A binder at this site on glycerophosphodiester phosphodiesterase from Gammaproteobacteria faces a chemically mixed surface. Charged side chains, exposed backbone and small nonpolar patches lie close together on helices and loops, and any polar group that the binder covers needs a partner to replace the water it loses. The variants below derive from a 67-residue helical minibinder, and each is compared with the incumbent, the best design up to that point. All structures and effects on binding are inferred by computation, not observed in experiments.

Target sequence: MLVIAHRGASAIAPENTLMAIEKAIDMGVDGIEIDVHGVDGEVIVIHDRWLHRTTNGKGRISDLSFAELRKLDAGQGQQIPTLWEVMSLVSGRCSLNIELKGISDVIPILRLVDSAVAELGFSPNQFLLSSFNHHLLFEIKQIRPDLQVGALTASCPLDYAAFAVALHAYSVHIELNFVNPAFVADAKEKGLQVYVYTVDELPDMEMLASWGVDGIFTNVPDRALNFRDNPRLTDVSAAVLISD

Starting binder: MSKEAKQELREIIEAGEAADGTASPAEREAIRRWMRDQYHKVAKKHPDLADLARRVYRQQLRKYGLL

In silico complex, binder last:
């Protein structure tokens, strides 16, 4: 079961910041999830359309220019990052799930993905473009059928994962309160990867692993990695030292 | 596993032991960053050992309280 840091290591550093992302890399995560908005042709990394929950700013993202947004404190002196700054920090050391929030034009993101593959040591399959707006995912797949998309839902649809198949999605991302064994089984039968968000409690990690869930988004990636790697599974240092 | 790959993983283990002997928080953090960068280098050079290299790194972190 993959461990994906939800907005970085967000339990110990400000969400969606370079600090939270570097701490997730330090933990040895399989991937990092971030949220993106478009402003003045730039792509910024922030979850909410409003500034006051995570920054010292007031109002909406759309009320400020890119230059004004970059002056805000997103917690502990961290700036609101650009997508390129996040990609540059990660440098292909793990996968990157990019959730499209306030995006009206997908082209800037697609160009940044191509530049990251060319310049930053990413492979194309290390990117996953996800959204609750399935129309954006459909548009991405029309332009770039080679790129992986993840279809989010905060519901238990009557036809389970059928919507993700219609999108030619790589994965379905299911909110924890709506996931069940039948939904997981349906998605897997359809050849989809099954990811669940947001999973912070050890009993939920154990349950989801037992159902064959392929990955989780977590605010506590160190806890999730400790669960997956199980401390009873071998002294790997001893195994390396005696492997002759 | 090749002798080279085994030696590269042993260097990460030895760095964890060296960090345990170090009282300075700044020096411990520098050693941790070095181990992180080294396991990524092993993973790129030996893709079949990527999970092992990550697990060796994480075991040093847990054993010596480096995170």
């Amino acid at each position: 079961m993959l461990v994906i840091a939800h907005r970085g290591a967000s339990a110990i550093a400000p969400e969606n910041t370079l600090m939270a992302i570097e701490k997730a890399i330090d933990m040895g995560v399989d991937g990092i999830e971030i949220d993106v908005h478009g402003v003045d042709g730039e792509v910024i990394v922030i979850h909410d359309r409003w500034l006051h929950r995570t920054t010292n700013g007031k109002g909406r993202i759309s009320d400020l220019s890119f230059a004004e947004l970059r002056k805000l404190d997103a917690g502990q002196g961290q700036q609101i990052p650009t997508l390129w700054e996040v990609m540059s920090l990660v440098s292909g050391r793990c996968s990157l799930n990019i959730e499209l929030k306030g995006i009206s034009d997908v082209i800037p993101i697609l160009r940044l993905v191509d530049s990251a593959v060319a310049e930053l040591g990413f492979s194309p399959n290390q990117f996953l473009l996800s959204s609750f707006n399935h129309h954006l995912l459909f548009e991405i797949k029309q332009i770039r059928p080679d790129l992986q998309v993840g279809a989010l839902t905060a519901s238990c649809p009557l036809d389970y994962a059928a919507f993700a198949v219609a999108l030619h999605a790589y994965s379905v991302h299911i909110e924890l309160n709506f996931v069940n064994p039948a939904f997981v089984a349906d998605a897997k039968e359809k050849g989809l990867q099954v990811y669940v968000y947001t999973v912070d409690e050890l009993p939920d990690m154990e349950m989801l692993a037992s159902w064959g869930v392929d990955g989780i988004f977590t605010n506590v990636p160190d806890r999730a990695l400790n669960f997956r790697d199980n401390p009873r599974l071998t002294d790997v240092s001893a195994a390396v030292l005696i492997s002759d | 596993m090749s002798k080279e790959a085994k030696q590269e993983l042993r260097e990460i283990i030895e760095a964890g032991e060296a960090a345990d002997g170090t009282a300075s928080p700044a020096e411990r953090e520098a050693i941790r960053r070095w181990m992180r960068d080294q396991y990524h280098k092993v993973a790129k050079k030996h893709p079949d050992l990527a999970d092992l290299a990550r697990r060796v790194y994480r075991q040093q972190l847990r054993k010596y309280g480096l995170l």

In the starting model, binder helix 1 lies against the target's C-terminal segment, around Val240 and Leu241. Helix 2 faces target Ile25, Asp26 and Arg93, while helix 3 reaches from target Asp26 across Asp222 and Asp229 to Val236. Every change is made in the binder.

The first variant changes histidine 40 to tyrosine, and predicted affinity improves over the starting design. The histidine, on helix 2, rests only against target Arg93. Tyrosine keeps that contact, extends over target Ile25 and Gly28, and hydrogen-bonds to the backbone of Ile25 and Val29. Its longer reach and terminal hydroxyl probably suit this exposed stretch of main chain. Nearby, binder Tyr39 gains a backbone hydrogen bond to target Gly28, and binder Arg33 takes over from Arg36 in pairing with target Glu22. Tyr40 is carried forward.

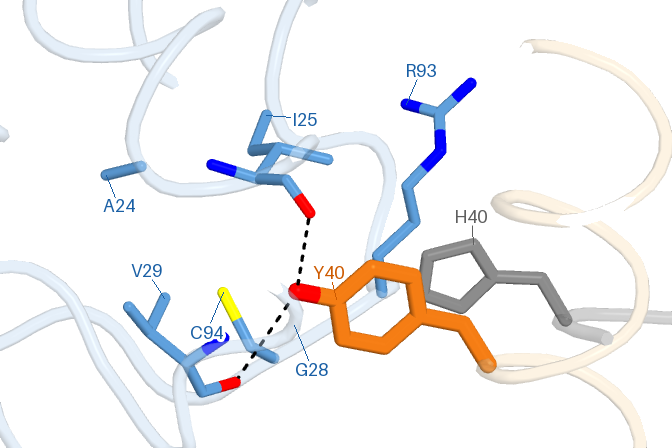
Histidine 40 to tyrosine, with the old side chain in gray, the new one in orange, and target residues including Ile25, Gly28, Val29 and Arg93 in blue. Throughout, dashed lines are the polar contacts of just the one model drawn; only those that persist from model to model count as bonds in the text.

For arginine 10 to glutamate with arginine 58 to leucine, the prediction is far worse. In the incumbent, Arg10 on helix 1 hydrogen-bonds to the backbone of target Leu241. Arg58 on helix 3 pairs with target Asp222, lies along Leu225, and hydrogen-bonds to Asn226 and the Met27 backbone. The variant cannot be placed reliably on the target. Losing positive charge near acidic residues is a plausible cause, although the two changes cannot be separated. Neither is kept.

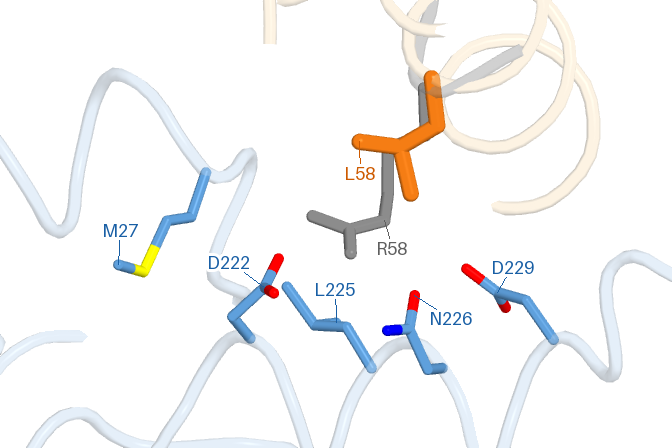
Arginine 58 to leucine, overlaid on the incumbent's pose near target Met27, Asp222, Leu225, Asn226 and Asp229.

The binder with arginine 36 to tyrosine and tyrosine 57 to methionine is expected to bind far less avidly than the incumbent. Both original residues engage target Asp26, Arg36 from helix 2 through a salt bridge and Tyr57 from helix 3 through a backbone hydrogen bond. No dependable complex emerges, perhaps because the replacements lack the charge and the hydroxyl, respectively, that these interactions use. The incumbent stands.

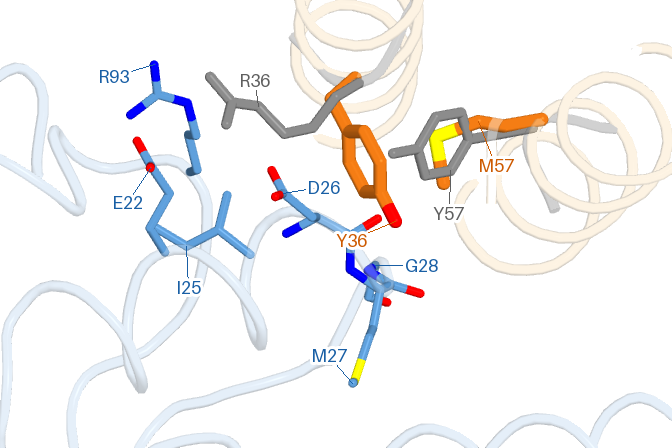
Arginine 36 to tyrosine and tyrosine 57 to methionine, superimposed on the incumbent's pose beside target Ile25, Asp26 and Arg93.

As a result of changing leucine 52 to histidine and glutamine 59 to glutamate, both on helix 3, computed affinity increases. Leu52 has no persistent partner in the incumbent, whereas His52 meets target Leu241. Gln59 lies against target Asp235, while Glu59 only grazes Ala238. Binder Arg10 also loses its backbone hydrogen bond, so the contacts offer no clear explanation for the gain. Both changes are carried forward.

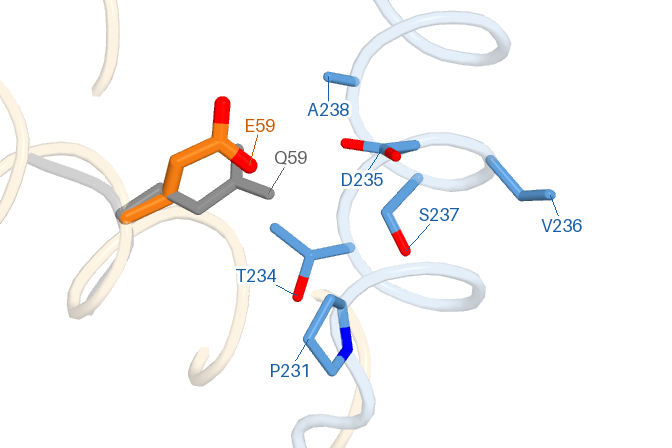
Glutamine 59 to glutamate, with target Asp235, Val236, Ser237 and Ala238.

With arginine 54 to aspartate and tyrosine 57 to arginine, predicted affinity is greatly diminished versus the incumbent. Arg54 on helix 3 forms salt bridges with target Asp30 and Asp229, and binder Tyr57 bonds to the backbone of target Asp26. The variant has no trustworthy binding geometry. An aspartate facing those carboxylates would probably be repelled, though losing the tyrosine may also matter. The pair is dropped.

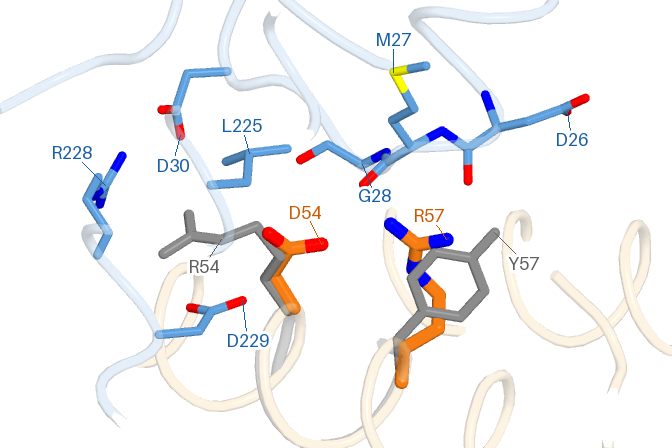
Arginine 54 to aspartate and tyrosine 57 to arginine, overlaid on the incumbent's pose near target Asp26, Asp30, Arg228 and Asp229.

For lysine 6 to glutamine with arginine 10 to tyrosine, the computed call is worse. On helix 1, Lys6 forms a salt bridge with the target's terminal Asp244, which binder Arg10 also brushes. Neither replacement holds a lasting contact, suggesting that positive charge here helps to engage the acidic tail. The incumbent is retained.

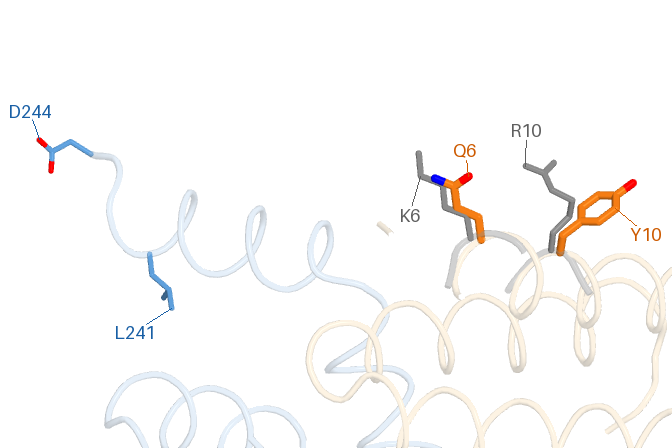
Lysine 6 to glutamine and arginine 10 to tyrosine, with target Leu241 and Asp244.

The binder with arginine 36 to lysine is predicted to bind far less avidly than the incumbent. Arg36 lies across target Ile25 and Asp26 and pairs with the latter, despite the nearby positive charge of target Arg93. Lysine preserves the charge, yet the model finds no convincing placement. The flat guanidinium group, with its greater reach and hydrogen-bonding capacity, therefore appears to matter. Arg36 stays.

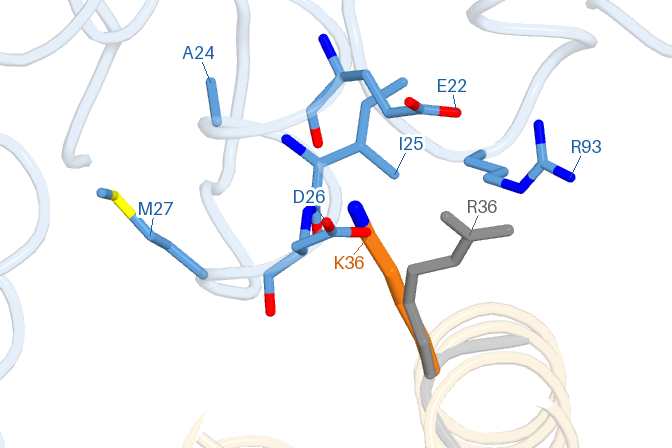
Arginine 36 to lysine, set onto the incumbent's pose beside target Glu22, Ile25, Asp26 and Arg93.

As a result of changing isoleucine 13 to tryptophan and tyrosine 40 to histidine, modelled affinity decreases sharply. On helix 1, Trp13 reaches target Ile242, whereas Ile13 has no stable contact in the incumbent. His40 engages target Arg93 and its backbone but gives up Ile25, Gly28 and Val29. Binder Tyr39, Lys44 and Asp51 also lose polar interactions. The result fits the earlier benefit of Tyr40, although the bulky tryptophan may contribute. Neither change is adopted.

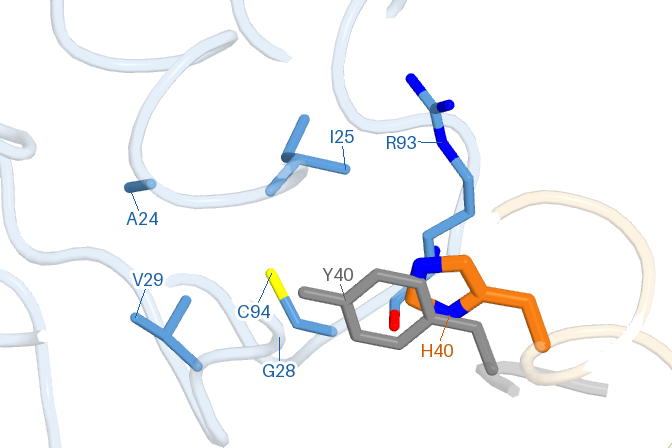
Tyrosine 40 to histidine, with target Ile25, Gly28, Val29 and Arg93.

With leucine 61 to phenylalanine, predicted affinity falls far below that of the incumbent. Leu61 on helix 3 only skims target Asp26, and Phe61 has no consistent partner. Binder Lys44 loses its hydrogen bond to target Gln126, but these differences hardly explain so large an effect. The ring might disturb the packing of the binder's own helices. Leucine is kept.

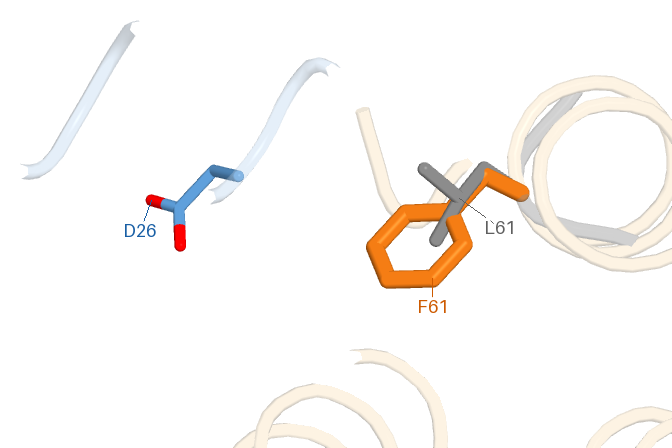
Leucine 61 to phenylalanine, with target Asp26.

For lysine 44 to arginine with leucine 61 to alanine, the prediction is worse. Arg44 on helix 2 preserves the hydrogen bond to the backbone of target Gly121 but trades Gln126 for Ser123. Ala61 makes no sustained contact. Position 61 may prefer a side chain of leucine's size, although the exchange at 44 could equally be responsible. The incumbent remains.

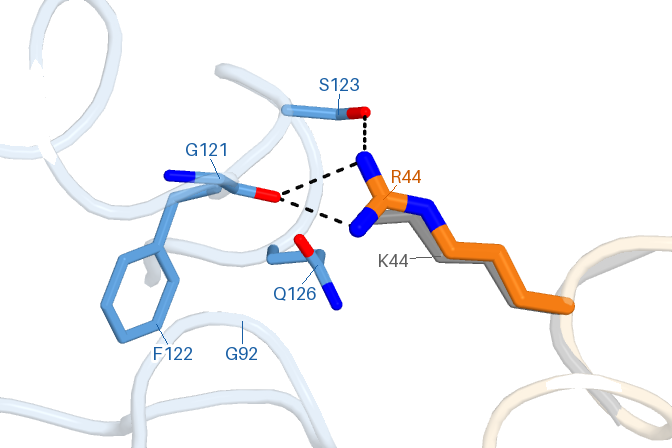
Lysine 44 to arginine, with target Gly121, Ser123 and Gln126.

The binder with lysine 6 to glutamine and arginine 54 to lysine is expected to bind much less avidly than the incumbent. Its position on the target is uncertain, so new contacts cannot be assigned. Glutamine cannot reproduce the salt bridge to target Asp244, and lysine may span target Asp30 and Asp229 less well than arginine. Either could contribute, and both are discarded.

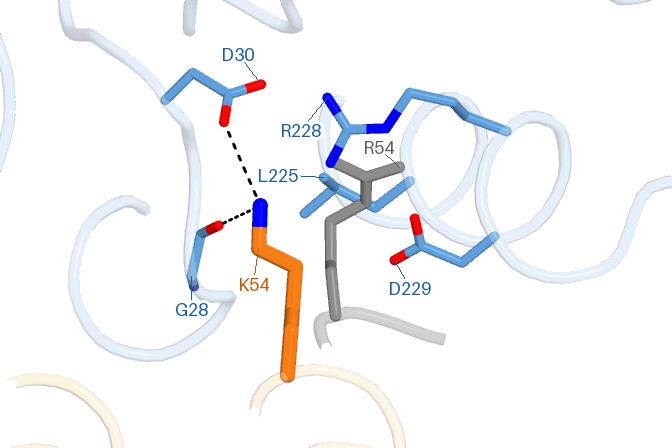
Arginine 54 to lysine, with target Asp30, Leu225, Arg228 and Asp229.

As a result of changing tyrosine 39 to phenylalanine and histidine 52 to leucine, computed affinity increases. Phe39 on helix 2 still covers target Gly28 without the backbone hydrogen bond, so this hydroxyl seems dispensable. The restored Leu52 settles against target Val236 and Val240, a reasonable nonpolar match, in place of the histidine's contact with Leu241. Binder Arg54 gains a bond to the backbone of target Gly28 and releases Leu225 and Asp229. Neither change can be credited alone, and both are carried forward.

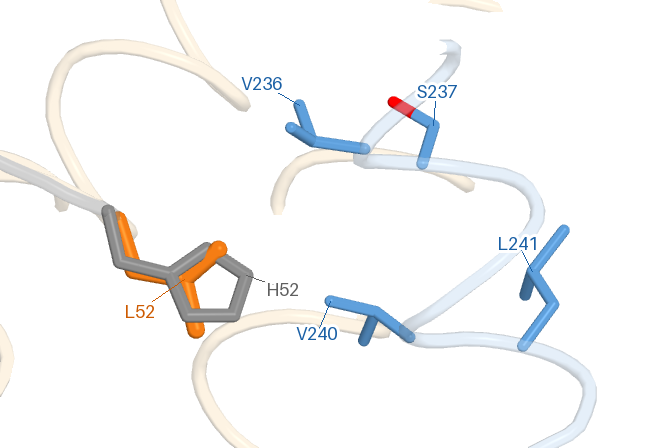
Histidine 52 to leucine, with target Val236, Ser237, Val240 and Leu241.

With tyrosine 40 to phenylalanine and alanine 50 to isoleucine, predicted affinity is greatly diminished. Phe40 still touches target Ile25 and Arg93 but loses Gly28 and the backbone hydrogen bonds. Binder Asp37 also loses its salt bridge to target Arg93. Position 50 on helix 3 has no regular target contact with either side chain. The missing hydroxyl is the likelier cause, though an effect of isoleucine on the fold is not excluded. The incumbent stands.

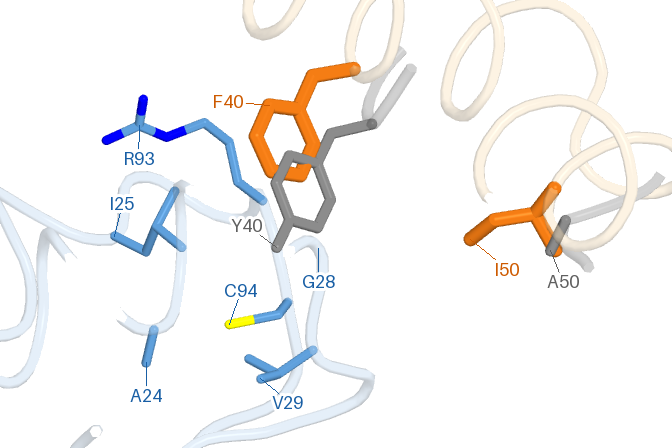
Tyrosine 40 to phenylalanine and alanine 50 to isoleucine, with target Ile25, Gly28, Val29 and Arg93.

For tyrosine 40 to histidine with glutamate 59 to alanine, the computed call is far worse. His40 bonds to the backbone of target Ile25 and Arg93 but misses Gly28 and Val29. In this incumbent, Glu59 hydrogen-bonds to the backbone of target Val236 and Ser237 and to the Ser237 side chain, despite the like charge of Asp235. Ala59 merely grazes target Thr234. Both changes remove hydrogen bonds that may matter, and neither is kept.

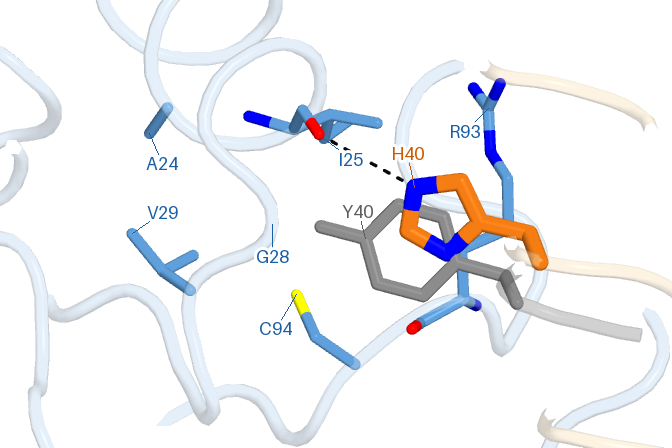
Tyrosine 40 to histidine, shown among target Ile25, Gly28, Val29, Arg93 and Cys94.

The binder with arginine 58 to lysine is predicted to bind less avidly than the incumbent. Arg58 bridges target Asp222 and Asp229, rests on Leu225, and hydrogen-bonds to Asn226 and the Met27 backbone. Lys58 makes only glancing contact with target Met27, Leu225 and Asn226. An ammonium group apparently cannot serve all the partners that surround the guanidinium. Arg58 is retained.

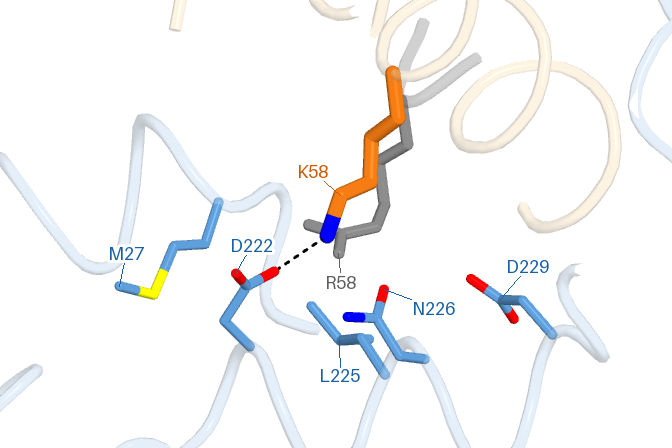
Arginine 58 to lysine, with target Met27, Asp222, Leu225, Asn226 and Asp229.

The best design overall carries tyrosine 39 to phenylalanine, histidine 40 to tyrosine and glutamine 59 to glutamate, with position 52 back at leucine. It is predicted to bind far better than the starting design, and its interface is modelled with confidence.

Final binder: MSKEAKQELREIIEAGEAADGTASPAEREAIRRWMRDQFYKVAKKHPDLADLARRVYREQLRKYGLL

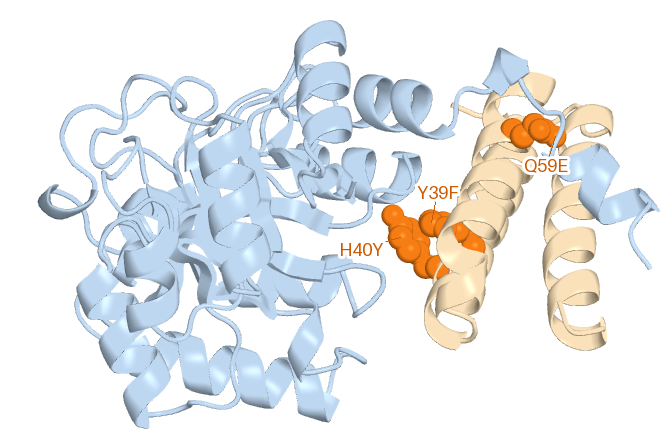
The final complex, with the target in pale blue, the binder in pale orange, and side chains that differ from the start as orange spheres.

The predictions favor a binder that hydrogen-bonds to the target's exposed backbone from Ile25 to Val29 and meets the surrounding carboxylates with arginine. The clearest interface preferences, each supported by a single change, are tyrosine at binder position 40, arginine at 36 facing target Asp26, and arginine at 58 between target Asp222 and Asp229. Paired changes give less direct support to binder Arg54, Tyr57 and Lys44, and to positive charge at 6 and 10 near the target's tail. Phe39 over target Gly28, Leu52 on target Val236 and Val240, and Glu59 beside target Ser237 complete the favored surface, although their separate contributions are unresolved. The predictions disfavor treating lysine as a substitute for these arginines, removing positive charge opposite acidic residues, and placing histidine or phenylalanine at 40. They also favor keeping binder Leu61, even though it has little contact with the target.